# Fitting an antibody to the AbiEi antitoxin

The starting antibody Fv covers a mostly helical surface of the AbiEi antitoxin, a transcriptional regulator, where hydrophobic and aromatic side chains lie among lysines and arginines. All structures and outcomes here are computed, with designs judged at their predicted interface, and none is measured.

Target: MKLNKNEEWIISYLKGKDYVSPSVIGKTHSQAFGFSETHHSSWASPICLRLVKKGLLLRNDKGHYKLNEI

Starting binder: VH: EVQLVESGGGLVQPGGSLRLSCAASGFTSSDPVTHWVRQAPGKGLEWVASINPYEGDTSYADSVKGRFTISADTSKNTAYLQMNSLRAEDTAVYYCARDGSIDDDDDDSYFTMKYWGQGTLVTVSS VL: DIQMTQSPSSLSASVGDRVTITCRASQSIDDALAWYQQKPGKAPKLLIYSDDKLQSGVPSRFSGSRSGTDFTLTISSLQPEDFATYYCQQNFYPPFTFGQGTKVEIK

Co-folded model of the target and the binder:
Amino acid sequence: MKLNKNEEWIISYLKGKDYVSPSVIGKTHSQAFGFSETHHSSWASPICLRLVKKGLLLRNDKGHYKLNEI
Amino acid sequence: EVQLVESGGGLVQPGGSLRLSCAASGFTSSDPVTHWVRQAPGKGLEWVASINPYEGDTSYADSVKGRFTISADTSKNTAYLQMNSLRAEDTAVYYCARDGSIDDDDDDSYFTMKYWGQGTLVTVSS
Amino acid sequence: DIQMTQSPSSLSASVGDRVTITCRASQSIDDALAWYQQKPGKAPKLLIYSDDKLQSGVPSRFSGSRSGTDFTLTISSLQPEDFATYYCQQNFYPPFTFGQGTKVEIK
Repeated sequence: MKLNKNEEWIISYLKGKDYVSPSVIGKTHSQAFGFSETHHSSWASPICLRLVKKGLLLRNDKGHYKLNEI
Repeated sequence: EVQLVESGGGLVQPGGSLRLSCAASGFTSSDPVTHWVRQAPGKGLEWVASINPYEGDTSYADSVKGRFTISADTSKNTAYLQMNSLRAEDTAVYYCARDGSIDDDDDDSYFTMKYWGQGTLVTVSS
Repeated sequence: DIQMTQSPSSLSASVGDRVTITCRASQSIDDALAWYQQKPGKAPKLLIYSDDKLQSGVPSRFSGSRSGTDFTLTISSLQPEDFATYYCQQNFYPPFTFGQGTKVEIK
């Protein structure tokens, strides 16, 4: 399965981590790329949800994400 | 057949309020990001707001922040734009748009507005 | 915010012409660029996503390409139904800004 750069970044970021909130995922991304601080979760959540539908991430009851390490 | 239908546009005085609706039908999924995009008469497209209806995350253009509120009711497959403190510069056709979803057999893309409604005209004039 | 500078603002062309429209992003957006076509009185229609991927049902005469932060929409042989206004949009990070548009008119 071919992934785009945003998906690859999120997957790489989540390697070796327990569940992480989309706010933290987005904040780390925006700091790395110099983006606005006002869109962290609204950037991260839709991408993470689609990665869950692709079977690449897991989502817990709090809406946090980690890699689906099969 | 999939469809997005906007409603709620009209004529309103400056400082007034309107609520727009975007009803989705024929889609298998109810969780893709929904957007509002506006176009002033004779002008280009301007992104206004987005909502992830599954998580409730929202984002707004600076020009509308604090005055507009995007929301969604997933049980009705409907998104809303509450517009308060309206100004003449808010006069536009308002489109709702929706990302594709792999659950609807769409190509895999993010924040790419695959589906569009017909638009609803909002005129802010005294 | 990421600005999208689209050029030209308008162009005149004949049926059968090769047409190119460009967008420049103010910073790197990877491949996160879409192209839309809009005809008068109609909603925009998605043509190209991920800078070079053709949306289902769009004719193969439309193509997209990227060089760094410069993106190009090409119509290889302009048809009568292609006279419209074209917009690029970055969808890398909010706000999801559009270019100002390019109107393609009959010469």

Binder residues carry VH or VL, and all others belong to the target. Numbering runs sequentially along each chain. Each variant is built on and compared with the reference, the best design so far.

## 1. VH Y54→V

Problem: VH Y54, in CDR-H2, lies against target L49 and R59. Briefly, what does valine do to predicted binding?

Solution: It improves it, and the variant becomes the reference. Valine keeps the L49 contact and gives up R59. A compact hydrophobe probably suffices beside the leucine, where the ring may crowd the site.

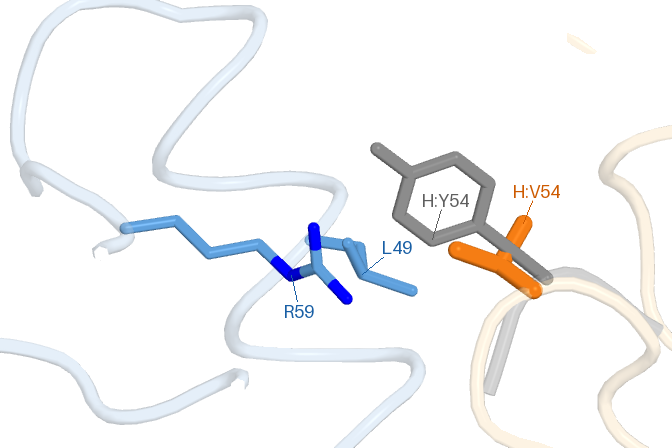
VH Y54→V beside L49 and R59, with the old side chain gray, the new one orange and target residues blue. Here and below, any dashes link polar atoms that lie close in one sampled model; the discussion ignores those that don't recur across predictions.

## 2. VH F111→I

Problem: VH F111, in CDR-H3, rests on target W43, P46 and I47. In the model, does isoleucine tighten or loosen the complex?

Solution: It loosens it greatly, leaving no reliable placement for the binder. With the loop otherwise unchanged, isoleucine may cover this hydrophobic patch too poorly.

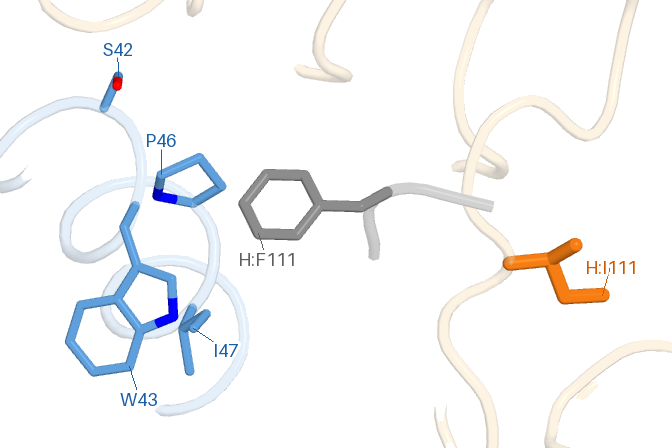
VH F111→I, overlaid on the reference pose, near W43, P46 and I47.

## 3. VH I102→V + VL D30→E + VL Y93→K

Problem: VH I102 has no steady contact here, and VL D30 touches target K5 and hydrogen-bonds to its backbone. VL Y93 nestles among H29, F35, H39 and W43 and bonds to the S36 backbone. Is this variant predicted to bind better?

Solution: No, far worse, and its pose is uncertain. Putting a charge into the aromatic cluster is a plausible cause, though no mutation is isolated.

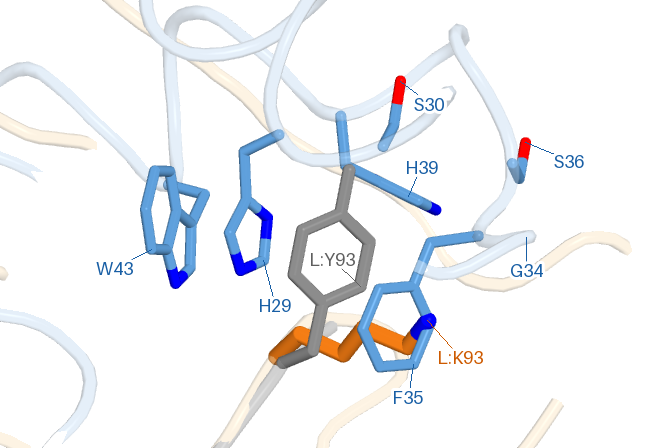
VL Y93→K, overlaid on the reference pose, among H29, F35, H39 and W43.

## 4. VH D105→Y + VH F111→I + VL D51→A

Problem: VH D105 and VL D51 make no steady contact, while VH F111 covers target W43, P46 and I47. How would you describe the impact on predicted binding?

Solution: Strongly positive, and all three mutations join the reference. VH Y105 lies against R50, VH I111 meets P46 and R50, and VL A51 stays off the target. VH I102 gains K54, VH W47 gains H39, and the VH D106 backbone bonds to R50. Salt bridges from VH D103 to K53 and VH D108 to R50 disappear.

CDR-H3 seems to resettle around R50, whose long, flat-tipped side chain suits aromatic and aliphatic neighbors. Since VH F111→I alone fares badly, its effect apparently depends on the accompanying mutations.

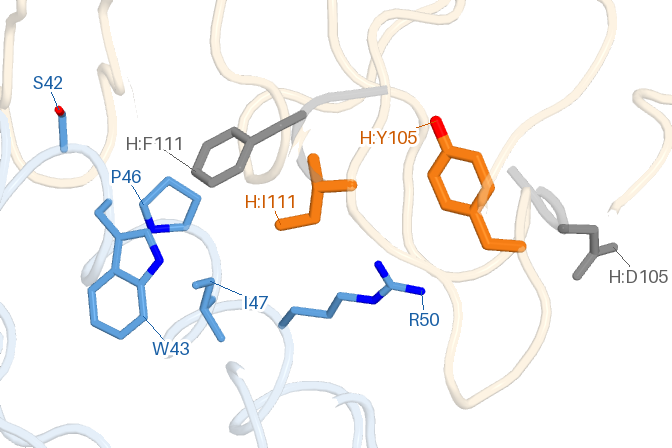
VH F111→I + VH D105→Y near W43, P46, I47 and R50.

## 5. VH D108→S + VH S109→R + VL P95→L

Problem: VH D108 now touches target K2 and L3, VH S109 hydrogen-bonds to N4 and R50, and VL P95 grazes H39. Is the predicted effect on affinity positive, negative or null?

Solution: Strongly negative. VH S108 keeps its neighbors and VL L95 sits closer to H39. VH R109 retains the backbone bonds but loses serine's side-chain bond and brings positive charge near R50, likely causing repulsion. The VH D31–K53 salt bridge also goes.

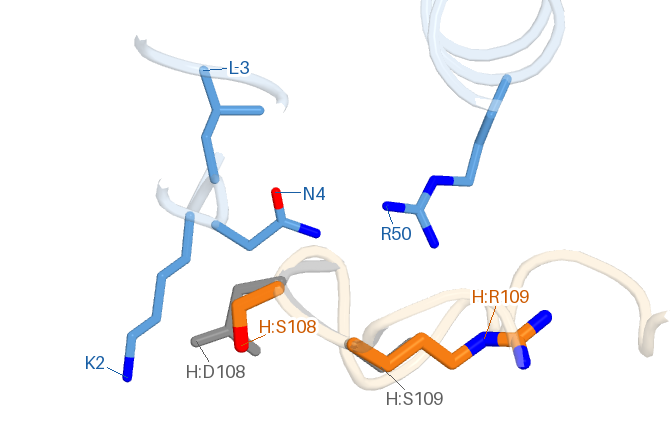
VH D108→S + VH S109→R beside K2, L3, N4 and R50.

## 6. VH E55→S + VH I102→A + VH I111→F

Problem: VH E55 touches target S45, forms a salt bridge with R59 and hydrogen-bonds to Y65. VH I102 lies along R50, K53 and K54, and VH I111 meets P46 and R50. Good or bad for predicted binding?

Solution: Very bad, with no dependable pose. Serine lacks glutamate's charge and reach, alanine offers little surface, and phenylalanine may no longer fit the loop. Any of these could contribute.

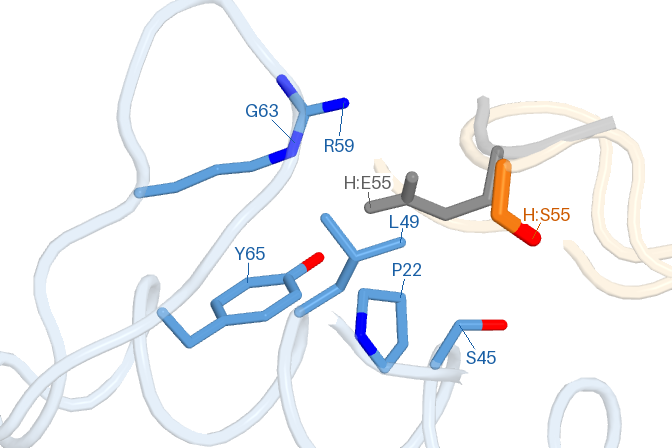
VH E55→S, overlaid on the reference pose, near S45, R59 and Y65.

## 7. VH D57→H + VH Y105→K + VH Y110→K

Problem: VH D57 touches target S41 and hydrogen-bonds to S45, and VH Y105 rests on R50. VH Y110 contacts N4 and N6 and bonds to the K5 backbone. Briefly, what happens to predicted binding?

Solution: It is badly impaired, and the model cannot place the binder firmly. Lysines in place of tyrosines probably suit this positively charged surface poorly.

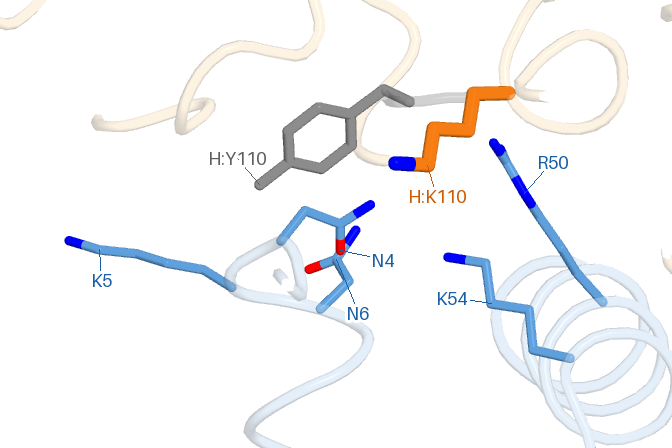
VH Y110→K, overlaid on the reference pose, near N4, K5, N6 and R50.

## 8. VH S30→N + VH E55→K + VH Y110→L

Problem: VH S30 has no steady partner, VH E55 pairs with target R59, and VH Y110 lies along N4 to N6. Does the modelled complex tighten or loosen?

Solution: It loosens sharply, and the pose becomes doubtful. Lysine could turn attraction to R59 into repulsion, while leucine lacks tyrosine's ring and hydroxyl.

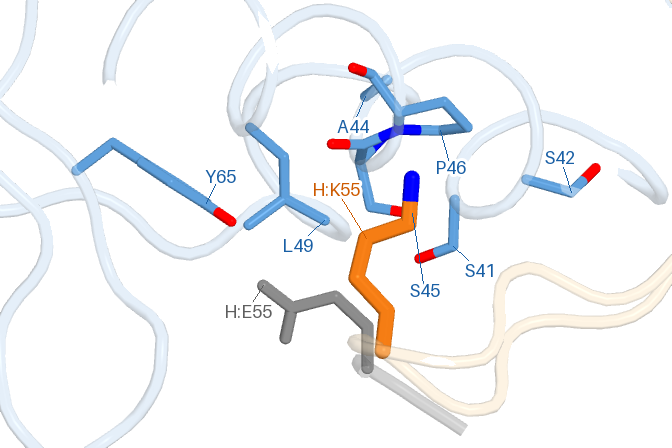
VH E55→K, overlaid on the reference pose, near S45, L49 and Y65.

## 9. VH E55→G + VL Y93→W + VL P94→V

Problem: VH E55 links target R59 and Y65. In CDR-L3, VL Y93 fills the aromatic cluster and VL P94 touches H39 and W43. Is this variant the better binder in prediction?

Solution: No, it is far worse, without a trustworthy pose. Glycine cannot form the salt bridge, and a larger ring next to a lost proline may distort CDR-L3.

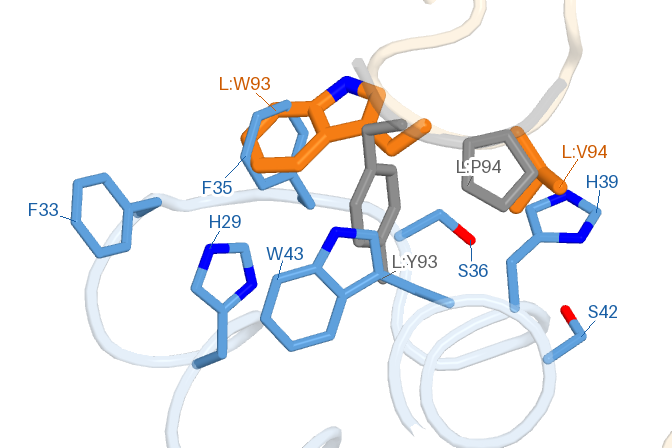
VL Y93→W + VL P94→V, overlaid on the reference pose, near F35, H39 and W43.

## 10. VH V54→Y + VH G100→P + VL N91→H

Problem: VH V54 touches target L49, while VH G100 and VL N91 lack steady contacts. What impact on binding does the model expect?

Solution: A strongly negative one. Tyrosine regains R59 and the other two stay off the target, but the VH D31–K53, VH I102–K54 and VH S109–R50 side-chain contacts are lost. Tyrosine is already disfavored by variant 1, and proline may also strain CDR-H3.

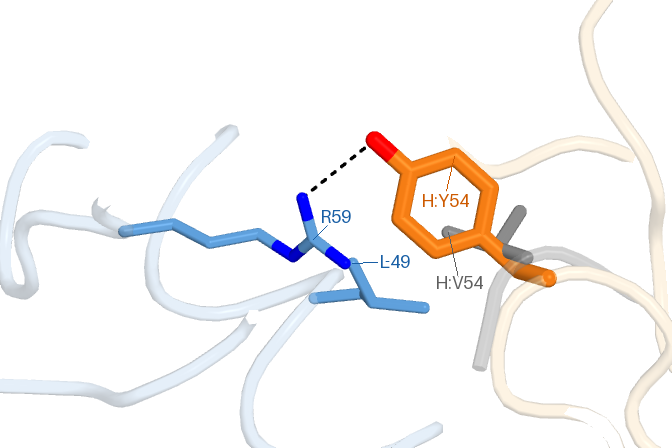
VH V54→Y beside L49 and R59.

## 11. VH D57→E

Problem: VH D57 contacts target S41 and hydrogen-bonds to S45. Is the computed effect on affinity positive, negative or null?

Solution: About null, so the reference keeps aspartate. Glutamate makes the same contacts, suggesting that the site accepts a carboxylate at either length.

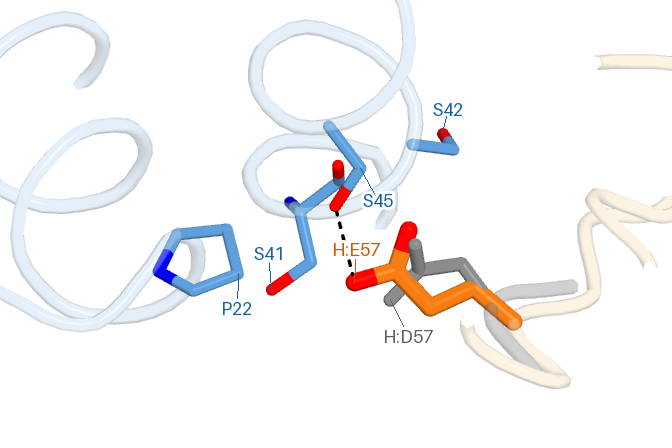
VH D57→E beside S41, S42 and S45.

## 12. VH D108→W + VH S109→T + VL D30→N

Problem: VH D108 borders target K2 and L3, VH S109 bonds to N4 and R50, and VL D30 touches K5. Good or bad for modelled binding?

Solution: Very bad, and no convincing pose emerges. Added bulk may disturb CDR-H3, and removing acids near lysines may cost attraction.

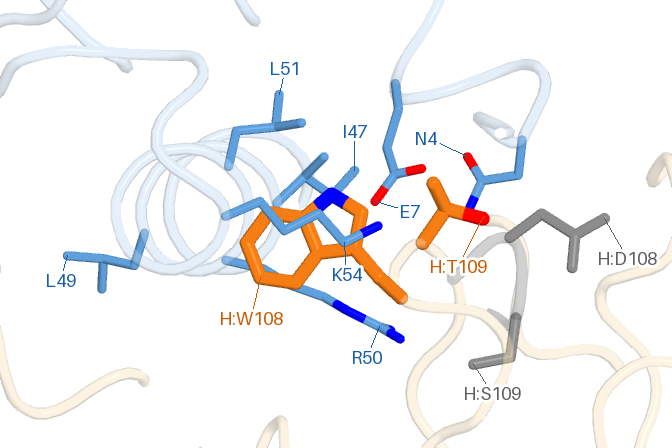
VH D108→W + VH S109→T, overlaid on the reference pose, near N4, E7, R50 and K54.

## 13. VH Y105→H + VH D107→L + VH I111→T

Problem: VH Y105 and VH I111 both contact target R50, the latter also P46. VH D107 touches M1 and bonds through its backbone to K54. Briefly, how does predicted binding respond?

Solution: It is greatly impaired. Histidine holds no steady contact, threonine only brushes P46 and R50, and VH S109 loses its side-chain bond to R50. Leucine gains packing against K53 and K54, but this apparently cannot offset the looser hold on R50.

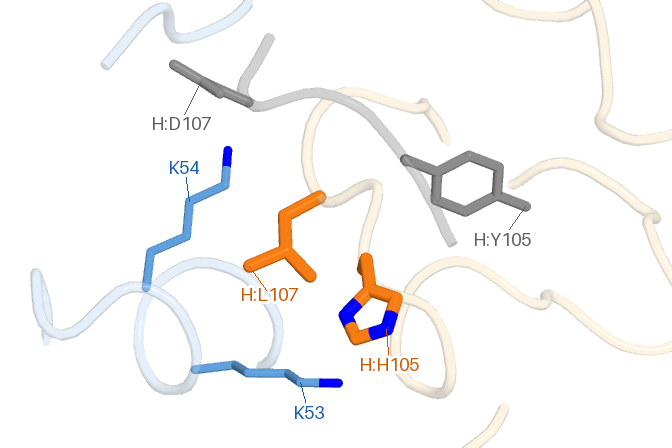
VH D107→L + VH Y105→H near K53 and K54, with the reference overlaid on the variant's pose.

## 14. VH D57→E + VH D107→L + VH D108→Y

Problem: VH D57 meets target S41 and S45, VH D107 meets M1 and K54, and VH D108 meets K2 and L3. In the model, does the complex tighten or loosen?

Solution: It loosens greatly. Glutamate keeps its contacts, leucine spreads across M1, L3, E7 and K54, and tyrosine adds a backbone bond to N4. However, the VH D107 backbone bond to K54 and the VH S109 side-chain bond to R50 vanish. VH D57→E is neutral alone, which points to the CDR-H3 pair, perhaps through lost negative charge.

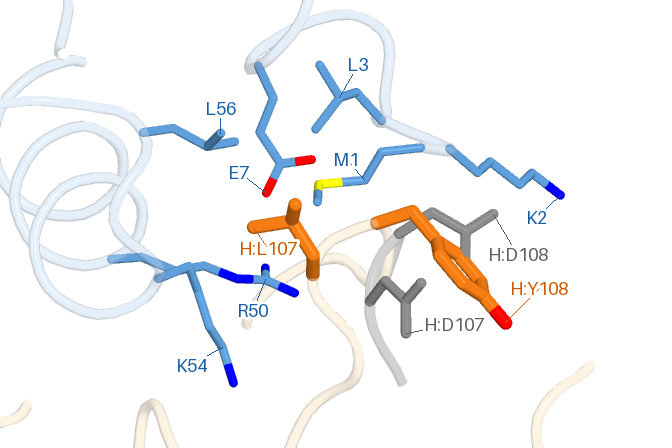
VH D107→L + VH D108→Y near M1, K2, L3 and K54.

## 15. VH S30→D + VH E55→W + VL D30→R

Problem: VH S30 lacks a steady contact, VH E55 binds target R59 and Y65, and VL D30 sits against K5. Is this variant predicted to be the better binder?

Solution: No, it is far worse, and its placement is unreliable. Tryptophan cannot make the salt bridge, and arginine may repel K5.

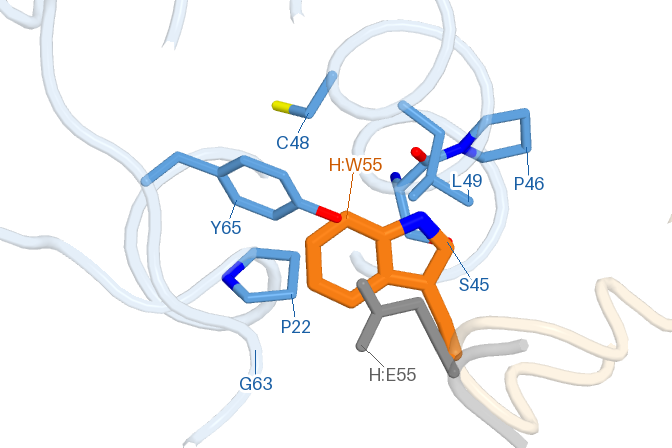
VH E55→W, overlaid on the reference pose, near S45, L49 and Y65.

## What the target wants

The best design is variant 4, carrying VH Y54→V + VH D105→Y + VH F111→I + VL D51→A. It has a confidently modelled interface and is predicted to bind far better than the start.

Final binder: VH: EVQLVESGGGLVQPGGSLRLSCAASGFTSSDPVTHWVRQAPGKGLEWVASINPVEGDTSYADSVKGRFTISADTSKNTAYLQMNSLRAEDTAVYYCARDGSIDDYDDDSYITMKYWGQGTLVTVSS VL: DIQMTQSPSSLSASVGDRVTITCRASQSIDDALAWYQQKPGKAPKLLIYSADKLQSGVPSRFSGSRSGTDFTLTISSLQPEDFATYYCQQNFYPPFTFGQGTKVEIK

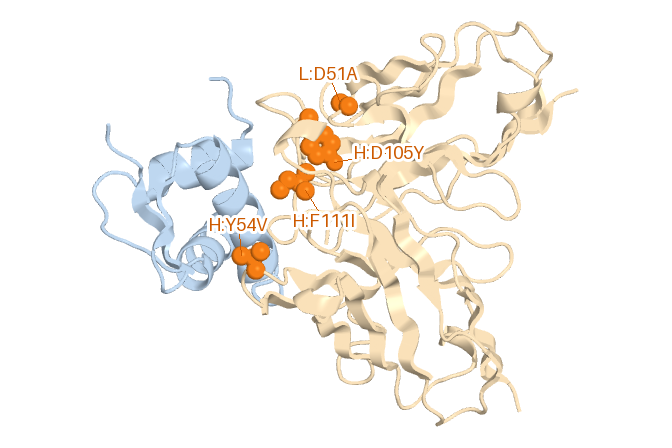
The final complex, with the target pale blue, the binder pale orange and the changed side chains as orange spheres.

The predictions favor surrounding target R50 with VH Y105, the aliphatic VH I102 and VH I111, and a small hydrogen-bonding serine at VH 109. Isoleucine at VH 111 is favored only alongside its companion mutations. In CDR-H2, they favor valine at VH 54 against L49, glutamate at VH 55 for R59 and Y65, and either acid at VH 57. VL Y93 and VL P94 fit the aromatic cluster around H39 and W43, while VH Y110 lines N4 to N6.

They disfavor positive charge near the target's lysines and arginines, and bulky replacements for the acids at VH 107 and 108, even where contacts are gained. Most of these preferences come from combined mutations, so the share of any single residue remains an inference.